# Side-chain requirements of a nanobody interface with a Nocardia DUF4926 protein

The target is a DUF4926 domain-containing protein from Nocardia.

Target sequence: MFHEFDSVRLKRELSADTHHSWPGIPTQHLPRGARGTVVMVYHDGDTTAYEVEFVSEDGATEALLTLTQDDLETD

Starting nanobody, numbered sequentially rather than by an antibody scheme: QVQLQESGGGLVQAGGSLRLSCVASGRISSLSFMVWFRQAPGKERKFVAAIREGRTYYAESVKGRFTISRDNAKNTVHLQMNSLKPEDTAVYYCHSYNFLLRDEYWGKGTQVTVSS

Predicted structure:
């Protein structure tokens, strides 16, 4: 289980599709091992999802995705 | 199955305000986005605003004029539209999307017409 502000990595590459991105935000391809920060944790019954921000080397937000524990590993 | 029903559309003068509502017939997961889209005649459907929990996101064209809000107790989402312009004229659709379950629902739309 991850907490707000945890550093995480993608377990696998994510292709640019709309399933993970906020509506209205462009989708992006992210490689396996891409590092992100948990910015929010959502709970609904037994289900937990994470909002994860991925930033570029200069600090700009490259992606804001909704992911589950199956998508993530400890950084 | 969840059904979404929009209300609150109508004809309004430029500079005026309208408040749209969207009522869901069943439970909407806290993991779901609630979204407003709009479609002008002859144009493709465009994103307006989204909300999940306390986070909101707006299209640039409506920032500062429109406010999305959600009342989970009433299964309702609202769109407060202020400082309306003729280019806001469109059918406004309520949309619900759960990325995990891949459930999505659309309302039938409500017409908003802004006269100059």
């Amino acid at each position: 289980m991850f907490h707000e502000f945890d550093s995480v990595r993608l377990k696998r590459e994510l292709s640019a599709d709309t399933h993970h991105s906020w509506p209205g935000i462009p989708t992006q391809h992210l490689p396996r091992g891409a590092r992100g920060t948990v910015v929010m944790v959502y709970h609904d019954g037994d289900t937990t999802a994470y909002e994860v921000e991925f930033v570029s080397e200069d600090g700009a937000t490259e992606a804001l995705l909704t992911l589950t524990q199956d998508d993530l590993e400890t950084d | 199955q969840v059904q979404l029903q929009e209300s609150g559309g109508g004809l309004v003068q430029a500079g005026g305000s309208l408040r749209l509502s969207c009522v869901a017939s069943g439970r909407i997961s806290s993991l779901s986005f609630m979204v407003w889209f709009r479609q002008a005649p002859g144009k493709e459907r465009k994103f307006v605003a989204a909300i999940r929990e306390g986070r909101t996101y707006y299209a640039e064209s409506v920032k500062g004029r429109f406010t999305i809000s959600r009342d989970n107790a009433k299964n309702t989402v609202h769109l407060q539209m202020n400082s309306l312009k003729p280019e806001d004229t469109a059918v406004y659709y309520c949309h619900s999307y759960n990325f995990l379950l891949r459930d999505e629902y659309w309302g039938k739309g409500t017409q908003v017409t802004v006269s100059s």

All structures and all effects of sequence changes described here are computational predictions, not measurements.

## CDR1 and the neighbouring loops

The first variant carries Ser29→Tyr in the binder's CDR1, where the serine hydrogen-bonds to target Asp44. Computed binding falls sharply, and no reliable pose emerges. An aromatic ring may be too large for this site. The starting design remains the incumbent, the best design so far.

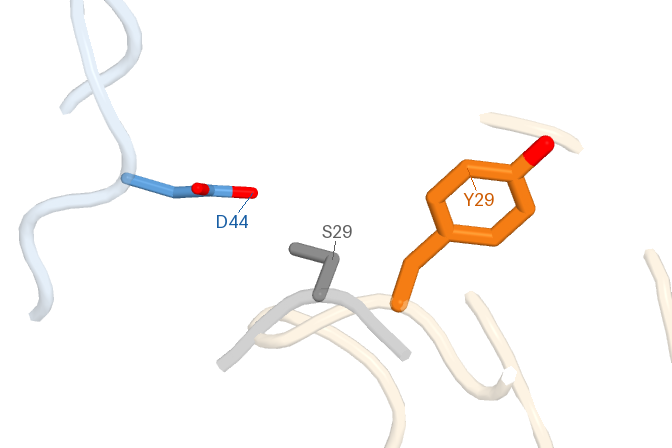
Ser29→Tyr beside target Asp44, with the old side chain in gray, the new one in orange and target residues in blue. Dashes in these pictures mark polar contacts in a single prediction; a bond that most other predictions lack is treated as absent in the text.

The next variant combines Ser30→Ala with Arg52→Tyr in CDR2. Ser30 hydrogen-bonds to the backbone of target His43; Arg52 lies against target Trp22 and Tyr42, forms a salt bridge with Glu51 and hydrogen-bonds to Thr66. This is a much poorer predicted binder, with no dependable placement. Losing the salt bridge is a plausible cause, but the two replacements cannot be separated.

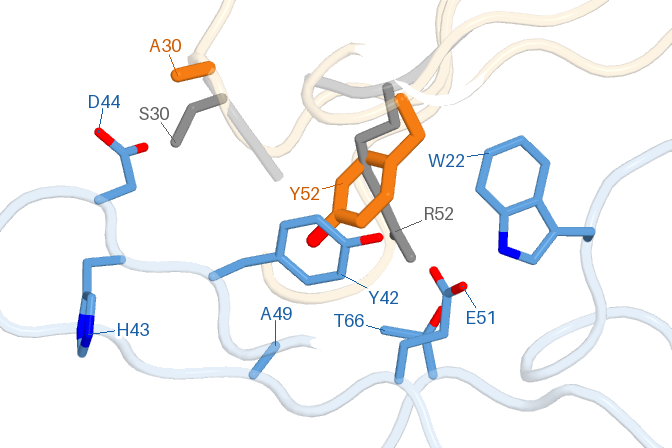
Ser30→Ala and Arg52→Tyr, overlaid on the incumbent's pose near target Trp22, Tyr42, His43, Glu51 and Thr66.

Arg55→Glu in CDR2 is paired with Phe99→Asn in CDR3. The arginine touches target Trp22 and Met40 and also pairs with Glu51, while the phenylalanine contacts His19, Ala49 and Thr66. Predicted binding is greatly reduced, and the pose is uncertain. Charge repulsion from Glu51, the loss of aromatic surface, or both could be responsible.

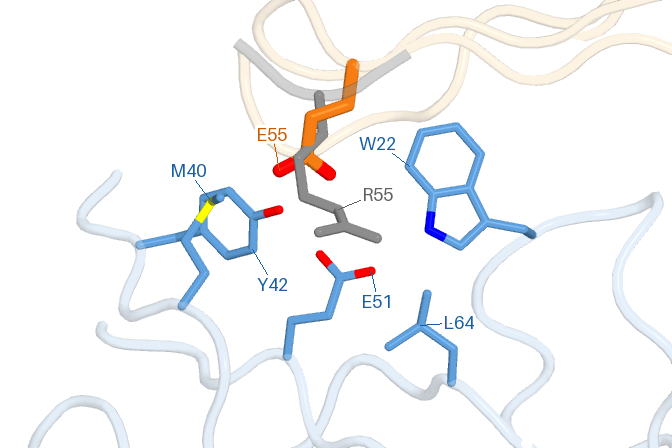
Arg55→Glu among target Trp22, Met40, Tyr42, Glu51 and Leu64.

Ser29→His again replaces the serine bonded to target Asp44. It is predicted to impair binding severely and yields no trustworthy complex. Histidine can donate a hydrogen bond, so, as with tyrosine, the ring's shape is the likelier problem.

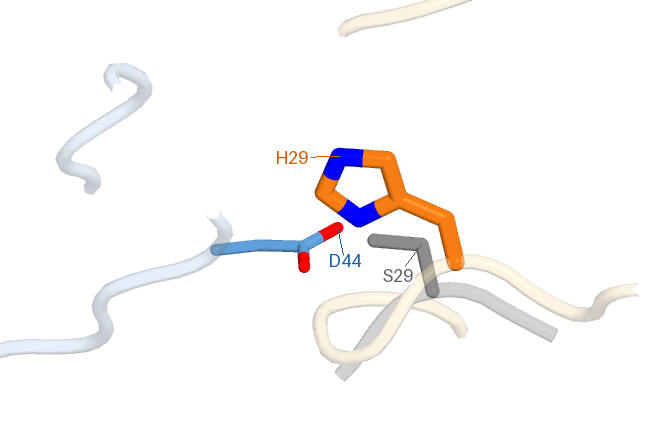
Ser29→His, overlaid on the incumbent's pose beside target Asp44.

## Around target Trp22 and Asp44

Leu31→Ile is introduced together with Tyr57→Asn. The CDR1 leucine contacts target Tyr42 and Asp44, and the CDR2 tyrosine rests against Trp22, Gly24 and Ile25. Computed binding goes up, and this variant becomes the incumbent. Ile31 keeps the Tyr42 contact, while Asn57 retains Trp22 and Ile25 and adds a hydrogen bond to the backbone of Pro23. Binder Phe99 also reaches target Leu67. The short amide may suit the loop's exposed backbone, although neither replacement can be credited alone.

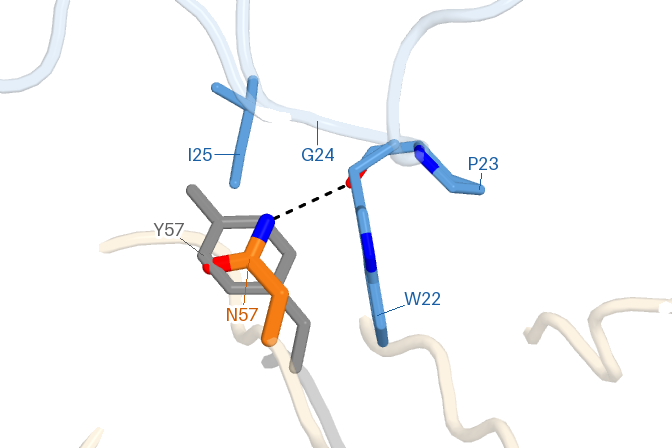
Tyr57→Asn beside target Trp22, Pro23, Gly24 and Ile25.

Ser29→Asn is combined with Arg102→Leu, replacing the serine bonded to target Asp44 and a CDR3 arginine that touches His19. Predicted binding is essentially unchanged, so neither is retained. Asn29 preserves the hydrogen bond and nestles against Asp44, whereas Leu102 has no lasting contact. Elsewhere in the binder, Phe99 gains target His19 and Leu100 loses Thr47. Unless the two effects cancel, position 29 seems to accept a compact, ring-free donor.

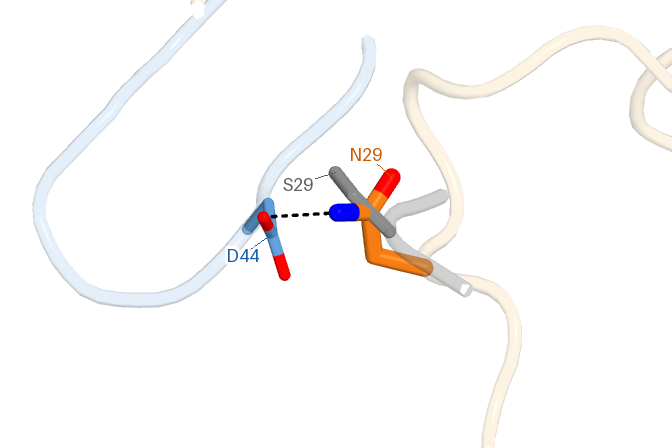
Ser29→Asn beside target Asp44.

Ser30→Ile removes the hydroxyl that bonds to the backbone of target His43. The result is a better predicted binder and the new incumbent. Ile30 lies against His43 and Asp44, and neighbouring Ile31 shifts from target Tyr42 to Asp44, Thr47 and Ala49. The added nonpolar surface and the reseated loop apparently outweigh the lost hydrogen bond.

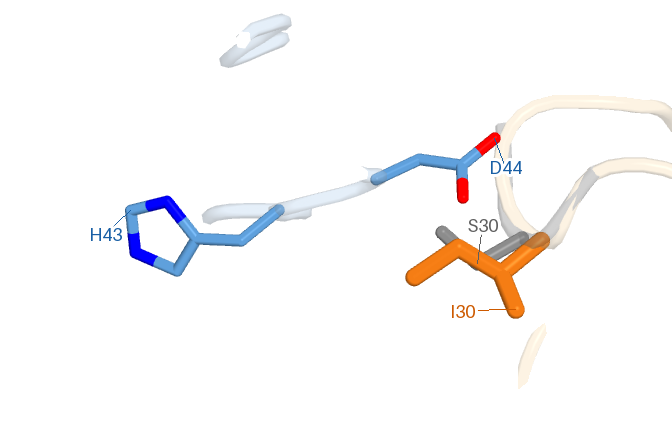
Ser30→Ile beside target His43 and Asp44.

## CDR3 near target His19 and Thr68

Arg102→Asp reverses the charge of the residue touching target His19. Computed binding stays about level, and the incumbent stands. Like leucine before it, the aspartate makes no persistent contact, suggesting that this position contributes little.

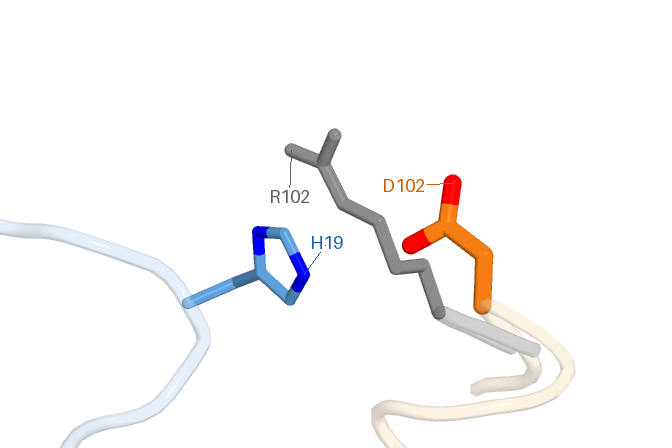
Arg102→Asp near target His19.

Leu100→Ile alters a residue that only grazes target Thr47 and Thr68. Predicted binding is improved, and the replacement is carried forward. Ile100 settles against Thr66 and Thr68, although binder Ile30 loses its Asp44 contact. Branching nearer the backbone probably fits the side chain better to these threonines, whose methyl groups offer nonpolar surface.

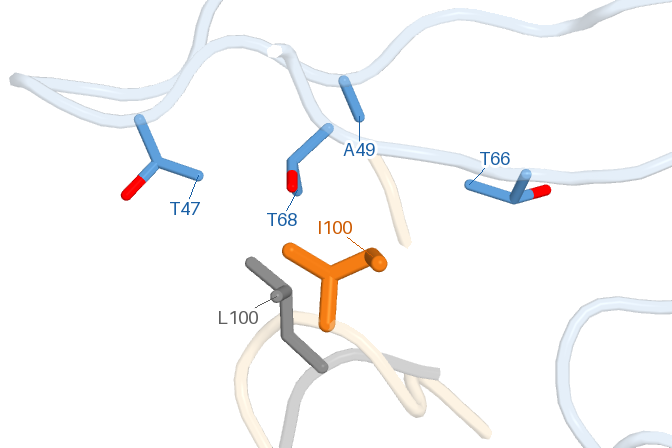
Leu100→Ile among target Thr47, Ala49, Thr66 and Thr68.

## CDR2 at target Glu51

In the incumbent, Arg52 lies against target Trp22 and Tyr42, hydrogen-bonds to Tyr42 and Thr66, and forms its salt bridge with Glu51. With Arg52→Leu, computed binding drops steeply. Leucine still touches both aromatic residues but loses the polar interactions, and contacts in CDR1 and CDR3 rearrange. Nonpolar contact alone appears insufficient here.

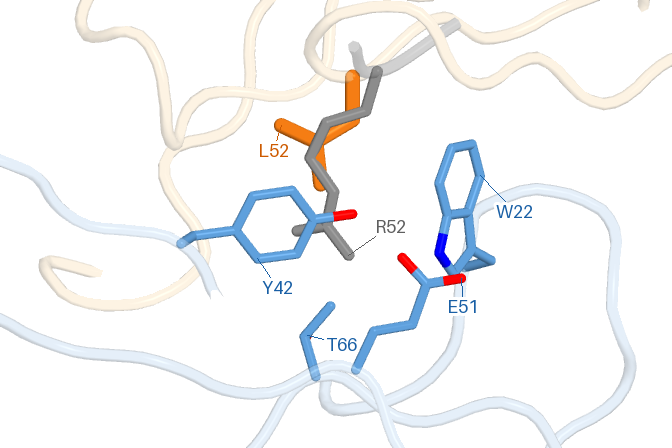
Arg52→Leu among target Trp22, Tyr42, Glu51 and Thr66.

Arg52→Thr puts a small polar residue into the same network. This is a far poorer predicted binder, for which no convincing pose is found. Threonine is uncharged and probably too short to reach the arginine's partners. Together with the leucine and tyrosine variants, it points to a need for both length and positive charge.

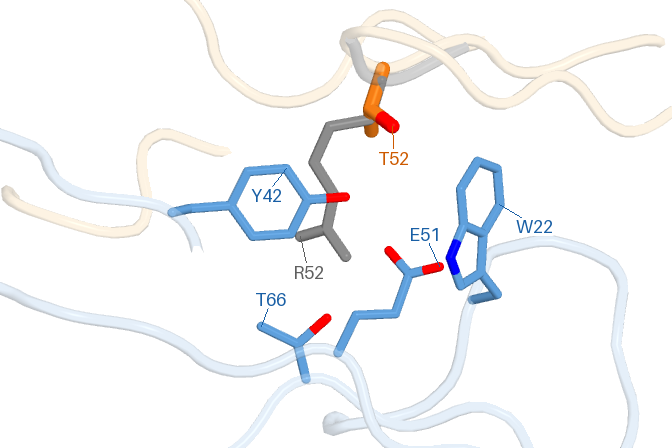
Arg52→Thr, overlaid on the incumbent's pose among target Trp22, Tyr42, Glu51 and Thr66.

## CDR1 along target His43 and Asp44

Arg27→Gln neutralizes a CDR1 residue that, in the incumbent, forms a salt bridge with target Asp44. The replacement is predicted to impair binding greatly. Gln27 holds no stable contact with the target, so the charge pair probably helps anchor this loop.

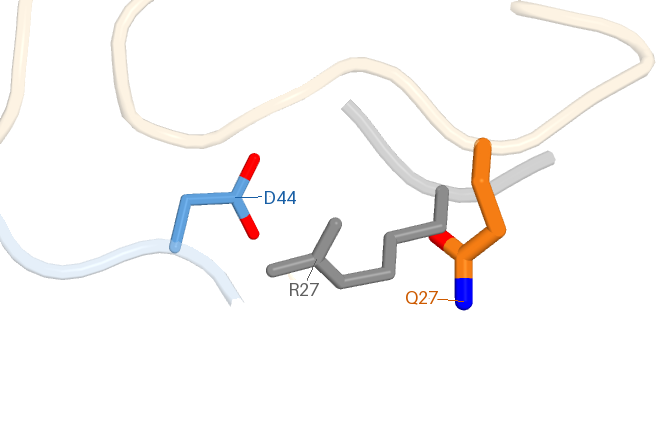
Arg27→Gln near target Asp44.

Ile30→Pro replaces the side chain resting on target His43. Predicted binding hardly moves, and isoleucine is kept. Proline contacts Asp44 instead, which suggests that a compact nonpolar residue can serve against either neighbour.

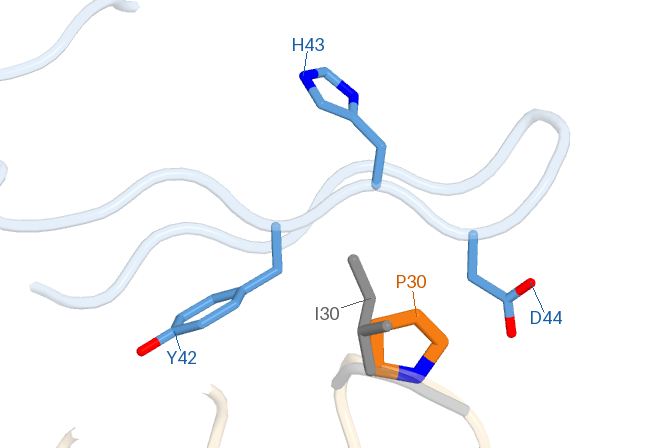
Ile30→Pro beside target Tyr42, His43 and Asp44.

## The target loop from His19 to Ile25

Phe33→Tyr adds a hydroxyl to the CDR1 ring that lies against target Trp22 and Pro23. Computed binding goes down substantially. Tyr33 keeps those contacts and gains a hydrogen bond to Thr66, but binder Tyr97 loses its bond to the target His19 backbone, and Asn57 loses Ile25. The hydroxyl may displace its surroundings, or cost more to bury than its new bond repays.

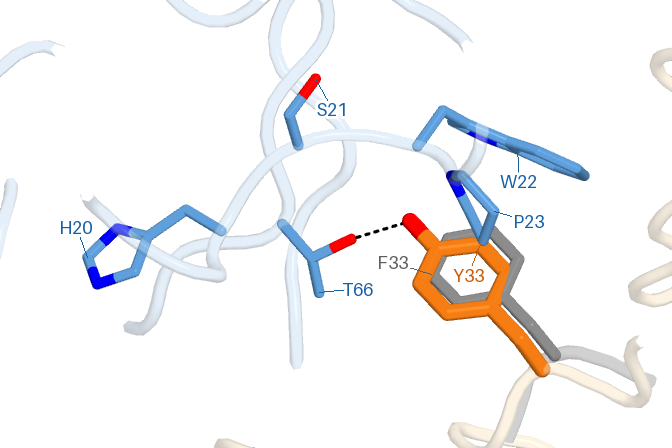
Phe33→Tyr among target His20, Ser21, Trp22, Pro23 and Thr66.

Asn57→His replaces the amide that touches target Trp22 and Ile25 and bonds to the Pro23 backbone. Predicted binding is much reduced. His57 keeps both contacts and adds Gly24, but its hydrogen bond moves to the Gly24 backbone, and binder Ile100 loses target Thr66. The larger ring may seat the binder differently, though the contacts do not fully explain so large a loss.

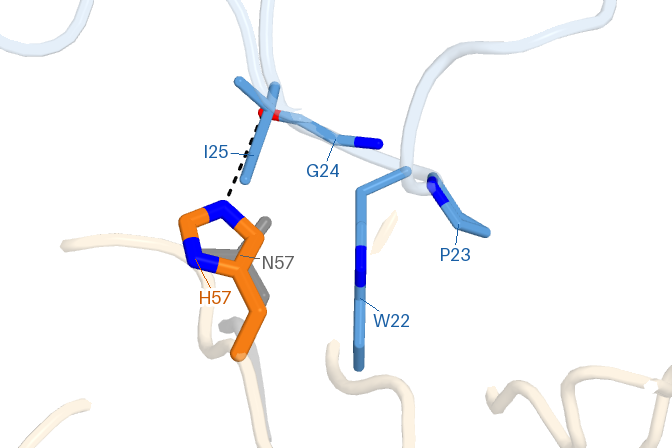
Asn57→His beside target Trp22, Pro23, Gly24 and Ile25.

Ile30→Met and Asn57→Arg together lengthen the side chains at target His43 and at the Pro23 loop. The variant is a far poorer predicted binder. Met30 moves to Asp44, while Arg57 keeps Trp22 and Ile25 without the backbone bond. In CDR3, Ile100 and Leu101 lose target Thr66 and Thr47, respectively. The missing Pro23 bond echoes the histidine variant, but methionine may share the blame.

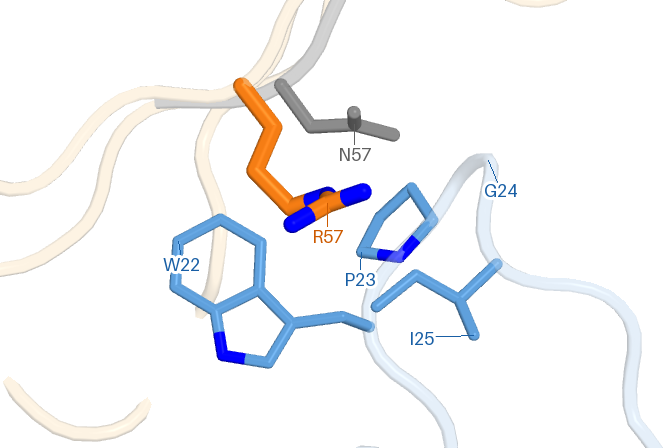
Asn57→Arg beside target Trp22, Pro23, Gly24 and Ile25.

## The complete interface

The best design overall carries Ser30→Ile, Leu31→Ile, Tyr57→Asn and Leu100→Ile. Its predicted binding is far better than that of the starting nanobody, and its interface is modelled with confidence.

Final sequence: QVQLQESGGGLVQAGGSLRLSCVASGRISIISFMVWFRQAPGKERKFVAAIREGRTNYAESVKGRFTISRDNAKNTVHLQMNSLKPEDTAVYYCHSYNFILRDEYWGKGTQVTVSS

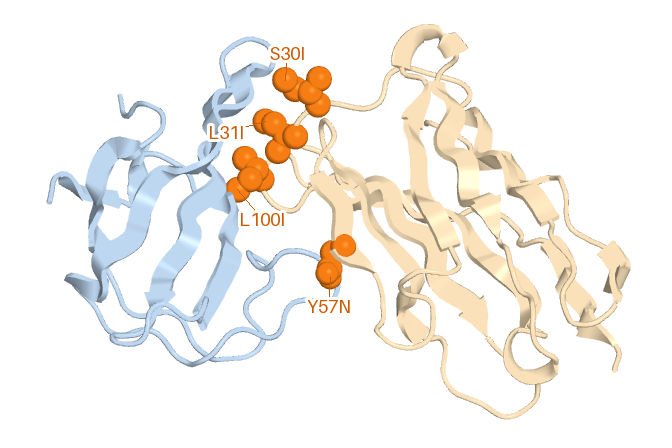
The whole final complex, with the target in pale blue, the binder in pale orange and the side chains that differ from the start as orange spheres.

The predictions favor positive charges facing the target's acidic residues: binder Arg27 at Asp44 and Arg52 at Glu51. Arg55 also pairs with Glu51, although it was only replaced alongside Phe99. Binder position 29 suits a small hydrogen-bond donor to Asp44, serine or apparently asparagine.

Around target Trp22 and Pro23, the models favor a nonpolar surface built from binder Phe33, supported by the untested Val35, Phe47 and Ala50, with Asn57 bonding to the target backbone. Compact nonpolar residues suit the remaining sites: isoleucine or proline at binder position 30, isoleucine at 100 against target Thr66 and Thr68, and possibly isoleucine at 31. Binder Tyr97 and Phe99 engage target His19, while position 102 appears permissive.

The predictions argue against aromatic rings at binder position 29, neutral residues at 27 or 52, a hydroxyl on Phe33, and larger side chains in place of Asn57.